A phenylalanine flanked by an isoleucine and a proline forms a hydrophobic loop at this site on 8-oxo-dGTP diphosphatase from Chloroflexota. The rest of the site mixes arginines, acidic loops and nonpolar strand residues.

Target sequence: MGRADQGNVAGRWAVIPRVLCFLFRGDQVLLLQRSPERKIFPGRYNGLGGHVEPGEDLRTAARRELAEEAGIPVEALRLAGLITVDTGTSPGVLVAVFVGETSGEPTRSTPEGTLVWMPISQVLELPVVEDFPVLWPRVLRFRETGELFFLSYAYDAQDHLIFQEG

Starting nanobody (VHH): QVQLQESGGGLVQPGGSLRLSCAASGFTFSSFDMSWVRQAPGEGREWVSSILSVNDITYYADSVKGRFTIARDNVKNTLYLLMDSLKSDDTAVYYCARLRMVLENGTASWGQGTQVTVSS

Modelled complex:
């Protein structure tokens, strides 16, 4: 039985796997503010992450992205939830969201932006990425209770983000 | 369909002023971040300024701080760039862009550009 037995059939909805990490230090979270030097994107804040590469499991990809973007060791990196994104076409996106804890500091920088420690209570006051008002409370609840979340994102006719929770 | 149409470019002497406009349609203008990006001949695109949908927070490249002002009119669905104290280094095609960041995915929709030429 080989790779042909995996049920990979043309026309099925496929997703590009990505990871997104929120790394906490006490009452602070590490965010990435997109750099003006990175060109066109505004200075919106998000967690750290990127694409899953062939041959990686999701947690391995999350650790690699944290090492590449921040160079920060993480003792515990827990899956907090999954998000499917329906872009109206195939492929969509599958995002695995991770929560980690650290007592350390970033040892490197990234050309994608500036790393900032932000008090948890102030995160939603920042110009965060568009989905943060939905995602952030669930990340915090997971950190507190261990409750996993499952979200699906889609876009309405005016290209506004809409979501559902499973 | 997203449509962005820039206007207001032209020839101006150093120290002069221009106001660029970007008429937007096909989306809820007030809900999106907007940017001005410029491209000089033979150069890559250079970010100039952004205005966020959140409280109209503004950001400027160091090269234009104090000289340029970004503004938006959510009634007219129009983005503006007020350019003062223009220098020859400001010569470029100026593009209006609608930006969005969902999760870590950034995408942009672009206008066609308007030429600004600053020469003595």
């Amino acid at each position: 039985m080989g790779r042909a037995d995996q049920g990979n059939v043309a026309g099925r909805w496929a997703v590009i796997p990505r990871v997104l990490c929120f790394l906490f230090r006490g009452d602070q979270v590490l965010l990435l503010q997109r750099s003006p030097e990175r060109k066109i994107f505004p200075g919106r804040y998000n967690g750290l992450g990127g694409h899953v590469e062939p041959g990686e499991d999701l947690r391995t990809a999350a650790r690699r992205e944290l090492a590449e973007e921040a160079g920060i060791p993480v003792e515990a990196l827990r899956l907090a939830g999954l998000i499917t994104v329906d872009t109206g076409t195939s492929p969509g996106v599958l995002v695995a969201v991770f929560v980690g804890e650290t007592s350390g500091e970033p040892t490197r920088s990234t050309p994608e932006g500036t790393l900032v420690w932000m008090p948890i209570s102030q995160v939603l006051e920042l110009p965060v990425v568009e989905d943060f008002p939905v995602l952030w409370p669930r990340v915090l609840r997971f950190r507190e209770t261990g409750e996993l979340f499952f979200l699906s994102y889609a876009y309405d006719a005016q290209d506004h983000l809409i979501f559902q929770e499973g | 369909q997203v449509q962005l149409q820039e206007s207001g470019g032209g020839l101006v002497q150093p120290g002069g002023s221009l106001r660029l406009s970007c008429a937007a349609s096909g989306f809820t203008f007030s809900s999106f971040d907007m940017s001005w990006v410029r491209q000089a001949p033979g150069e890559g695109r250079e970010w100039v300024s952004s205005i966020l949908s959140v409280n109209d927070i503004t950001y400027y490249a160091d090269s234009v701080k104090g000289r340029f002002t970004i503004a938006r009119d959510n009634v007219k669905n129009t983005l503006y760039l007020l350019m003062d104290s223009l220098k020859s280094d400001d010569t470029a095609v100026y593009y209006c862009a609608r930006l969005r960041m969902v999760l870590e995915n950034g995408t942009a929709s672009w206008g066609q550009g308007t030429q600004v030429t600053v020469s003595s």

Every statement about binding here was computed from predicted structures, and nothing was measured. Numbering is sequential along each chain, with no antibody scheme applied.

In the starting design, the nanobody's framework and CDRs surrounded the target's Ile40, Phe41 and Pro42, while CDR3 ran past the target's Glu130 and Asp131. Each variant was built on the best design so far, called the baseline, and compared with it.

S35M+R100Y changed a CDR1 serine that grazed the target's Ile40 and a CDR3 arginine that formed salt bridges with its Glu130 and Asp159. Computed binding went down. The variant could not be placed reliably, perhaps for want of those charge pairs, though either mutation could have contributed.

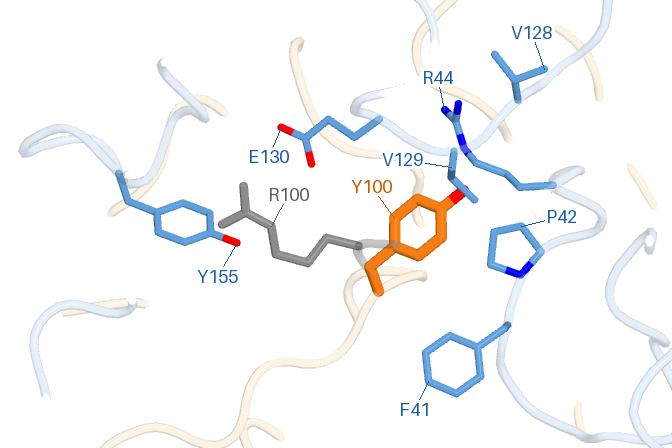
R100Y overlaid on the baseline pose, with the old side chain gray, the new one orange, and target residues including Glu130 and Tyr155 blue. Dashes in these pictures mark polar contacts in a single prediction; the text counts only contacts that most of the models share.

In F32L+M101E, the CDR1 phenylalanine had only brushed the target's Asp159. The CDR3 methionine had rested on the target's Phe41 and Val129 and shared a backbone hydrogen bond with Glu130. Predicted binding was reduced. No dependable pose emerged to show which mutation was responsible.

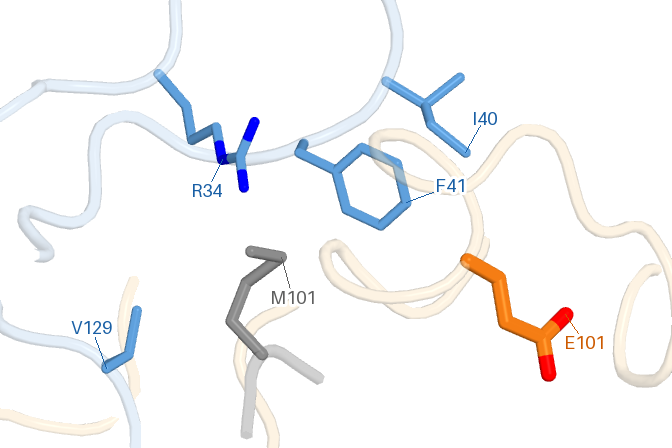
M101E overlaid on the baseline pose near target residues Arg34, Phe41 and Val129.

L103S replaced a CDR3 leucine that lay against the target's Asp131 and Tyr153, its backbone hydrogen-bonded to Asn46 and Asp131. The predicted effect was negative, and the pose became uncertain. Losing nonpolar contact probably left the loop too weakly anchored.

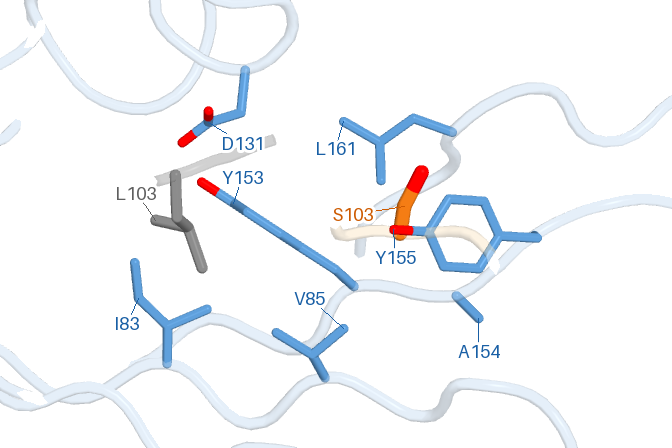
L103S overlaid on the baseline pose near target residues Asp131 and Tyr153.

D33R reversed the charge of a CDR1 aspartate that touched the target's Pro42 and paired with its Arg44. Predicted affinity fell. There was no trustworthy pose, but repulsion between the two arginines is a likely cause.

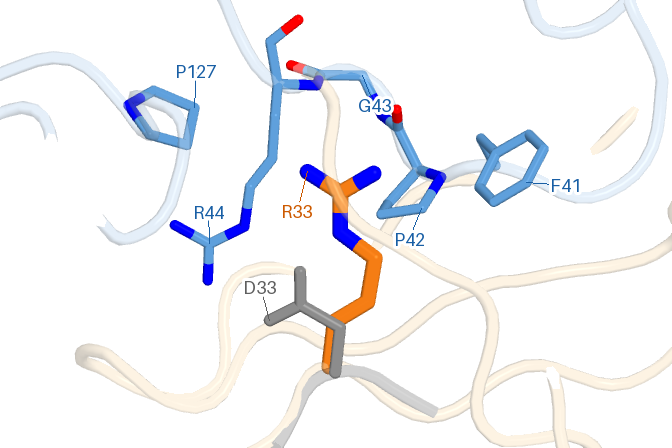
D33R overlaid on the baseline pose near target residues Pro42 and Arg44.

R100Y alone removed the arginine that bridged the target's Glu130 and Asp159 and leaned on Tyr155. It was predicted to diminish binding, and the complex was poorly defined. This mutation was therefore unfavorable without S35M, presumably because a neutral ring cannot balance two carboxylates.

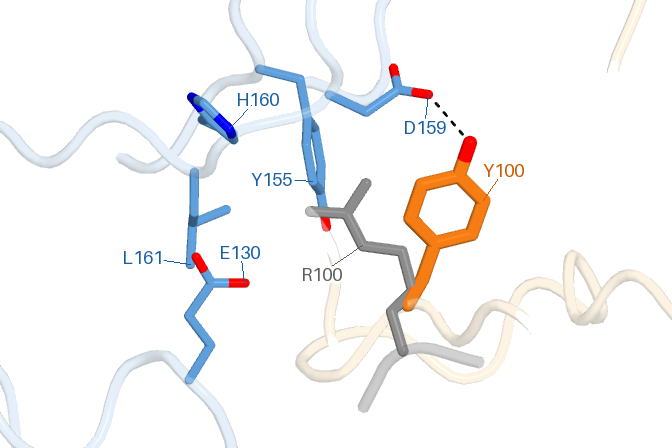
R100Y with target residues Glu130, Tyr155 and Asp159.

L103S+N105M changed the leucine beside the target's Asp131 and Tyr153, along with a CDR3 asparagine that had no steady partner. Computed binding went up, and this became the baseline. Ser103 kept the backbone bonds and added a hydrogen bond to the target's Asp131, while Met105 reached its Val85 and Val93. The nanobody's Glu104 also gained a backbone bond to the target's Arg18. Since L103S alone had been unfavorable, the gain pointed to N105M, probably as a new hydrophobic anchor.

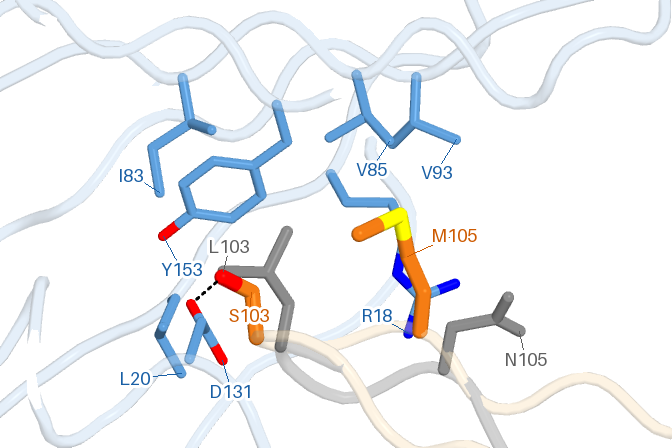
L103S+N105M with target residues Val85, Val93 and Asp131.

V102E+S103D put acids in place of a CDR3 valine nestled among the target's Glu130, Asp131, Tyr153 and Leu161 and the serine bonded to Asp131. Predicted affinity fell sharply, and no reliable pose was found. The added negative charges were probably repelled by this acidic stretch of the target.

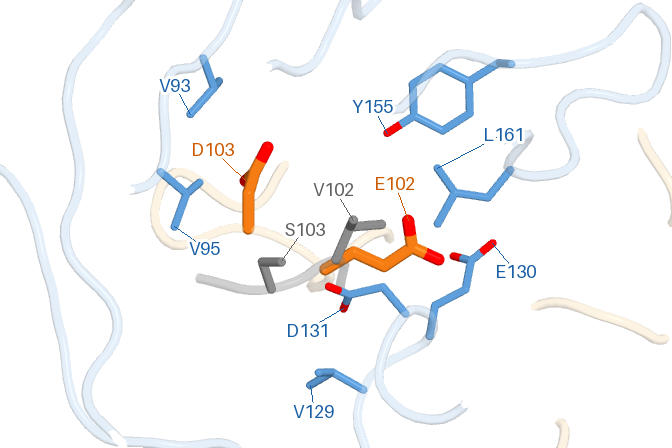
V102E+S103D overlaid on the baseline pose near target residues Glu130, Asp131 and Leu161.

R100K+V102N altered the same valine and the arginine paired with the target's Glu130 and Asp159. Predicted binding was greatly reduced, with the nanobody's position unresolved. Lysine keeps the charge but offers fewer hydrogen bonds, and asparagine makes a nonpolar contact polar, so either could have been costly.

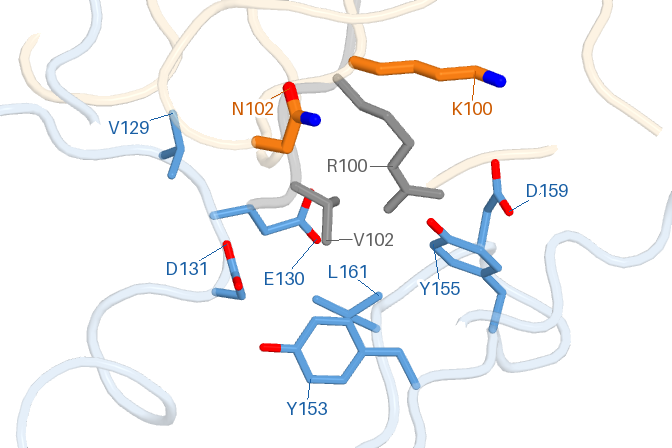
R100K+V102N overlaid on the baseline pose near target residues Glu130, Tyr153, Asp159 and Leu161.

M101E+S103A exchanged the methionine lying on the target's Arg34, Phe41 and Val129 and the serine hydrogen-bonded to Asp131. The predicted effect was positive, and both mutations were carried forward. Glu101 formed a salt bridge with the target's Arg34 while retaining the Phe41 and Val129 contacts and the backbone bond to Glu130. Ala103 kept only its backbone bonds. The new charge pair may have helped, but neither mutation was tested alone. The earlier result with M101E could reflect F32L or the different CDR3 around it.

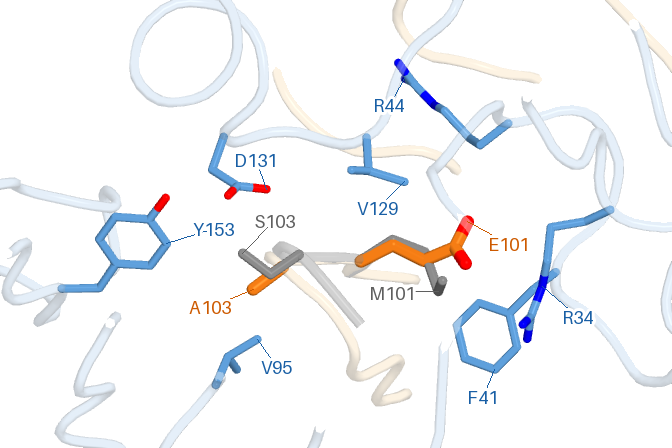
M101E+S103A with target residues Arg34, Phe41, Val129 and Asp131.

In I57P+E104M, the CDR2 isoleucine had touched the target's Pro127. The CDR3 glutamate had paired with the target's Arg18 and lain against Leu20 and Gly49. Predicted binding was essentially unchanged, so the baseline stayed. Pro57 made no lasting contact, while Met104 gave up the salt bridge, kept the other contacts and reached the target's Val95. Extra nonpolar packing may have offset the losses.

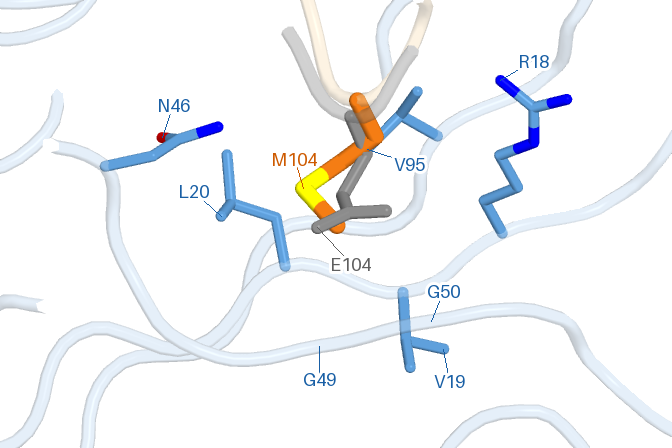
E104M with target residues Arg18, Leu20, Gly49 and Val95.

V102L+E104I enlarged the valine next to the target's Tyr153 and Leu161 and replaced the glutamate paired with Arg18. Computed binding went down. Leu102 lost touch with the target's Tyr153, and Ile104 traded the salt bridge and its former packing for the target's Val85 and Val95. Both new side chains are hydrophobic, so a poorer fit in shape at either position may explain the drop.

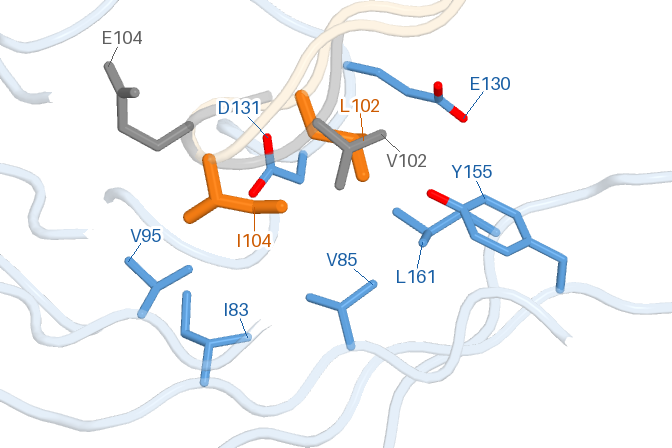
V102L+E104I with target residues Val85, Val95, Glu130 and Leu161.

E101P replaced the glutamate that paired with the target's Arg34 and bonded backbone to backbone with Glu130. Predicted affinity fell steeply, leaving no credible pose. Proline has neither a charge nor a backbone NH, and it restricts the loop's shape, so it could have disrupted both interactions.

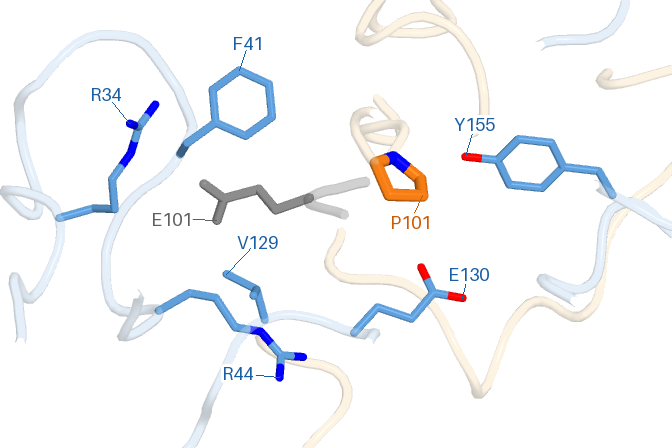
E101P overlaid on the baseline pose near target residues Arg34, Phe41 and Glu130.

S53D+Y59H changed two CDR2 residues, a serine hydrogen-bonded to the target's Arg44 and a tyrosine resting on its Pro36 and Gly43. The pair was predicted to diminish binding. Asp53 made a salt bridge with that arginine, but His59 had no steady contact, and the nanobody's Ser35 and Val37 both let go of the target's Ile40. These losses apparently outweighed the added charge pair.

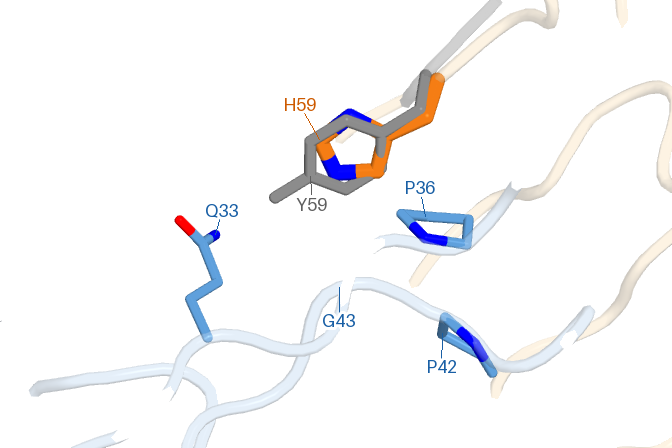
Y59H with target residues Pro36, Pro42 and Gly43.

G106A added a methyl group to a CDR3 glycine that scarcely reached the target's Phe41. Predicted binding was improved, and the variant became the baseline. Ala106 sat against that phenylalanine, and Met105 regained a contact with the target's Val85 that had lapsed with M101E+S103A. The methyl probably filled a small gap and may also have steadied the loop.

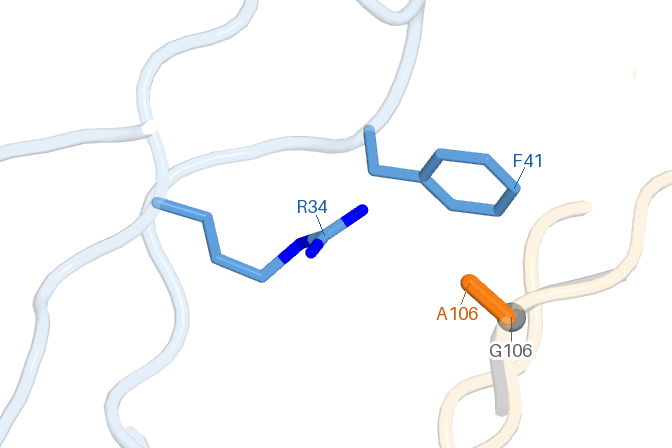
G106A with target residues Arg34 and Phe41.

L99S+A106G changed a CDR3 leucine lying on the target's Ile40 and Phe41 and took away the methyl against Phe41. The predicted effect was strongly negative. Ser99 touched only the phenylalanine, Gly106 had no stable contact, and the nanobody lost hydrogen bonds to the target's Ile40 and His160. Uncovering the hydrophobic loop from two positions likely loosened the wider interface.

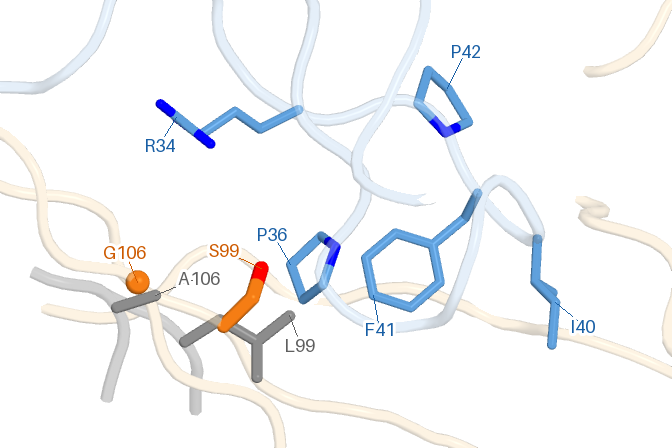
L99S+A106G with target residues Ile40, Phe41 and Pro42.

Y59L+A103N replaced the tyrosine on the target's Gly43 and the alanine whose backbone bonded to Asn46 and Asp131. Computed binding went down by a wide margin. The pose shifted, Leu59 met the target's Pro127, and Asn103 lost both backbone bonds, making only glancing contacts. Leucine, serine and alanine had each supported those bonds, so a larger polar group may fit poorly here, although Y59L could share the blame.

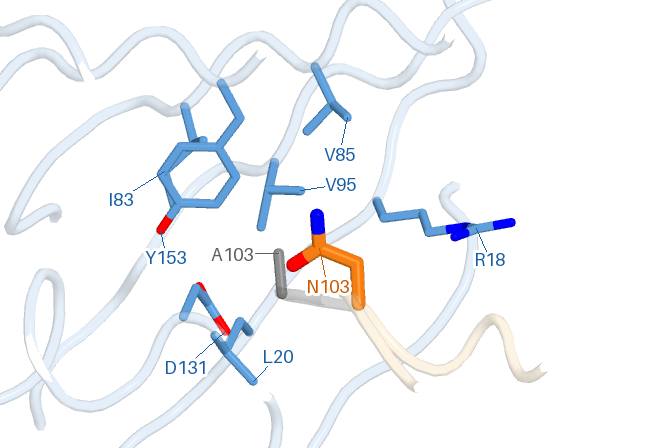
A103N with target residues Arg18, Val85, Val95 and Asp131.

The best design overall carried M101E+L103A+N105M+G106A relative to the start. Its predicted binding was greatly improved, though confidence in the modelled interface was only moderate.

Final nanobody: QVQLQESGGGLVQPGGSLRLSCAASGFTFSSFDMSWVRQAPGEGREWVSSILSVNDITYYADSVKGRFTIARDNVKNTLYLLMDSLKSDDTAVYYCARLREVAEMATASWGQGTQVTVSS

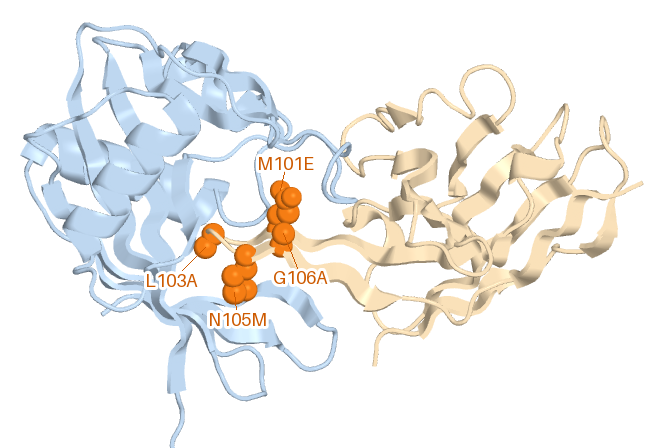
The whole final complex, with the target pale blue, the nanobody pale orange and the side chains that differ from the start as orange spheres.

Against this target, the predictions favor a binder whose CDR3 carries most of the interface. They favor nonpolar cover for the target's Ile40 and Phe41, supplied by the nanobody's Leu99 and Ala106 alongside framework residues Val37, Trp47 and Trp110. They also favor a compact valine at binder position 102 and a long hydrophobic side chain at 105 that reaches the target's Val85 and Val93.

The preferred charges complement the site, with binder Arg100 facing the target's Glu130 and Asp159, binder Asp33 facing its Arg44 and, less certainly, binder Glu101 facing its Arg34. Binder position 103 can be as small as alanine once Met105 is present, and 104 appears to accept glutamate or methionine. The predictions argue against arginine at 33, tyrosine at 100 and proline at 101. On the weaker evidence of paired mutations, they also discourage polar residues at 99 or 102, aspartate or asparagine at 103, and replacing the binder's Tyr59.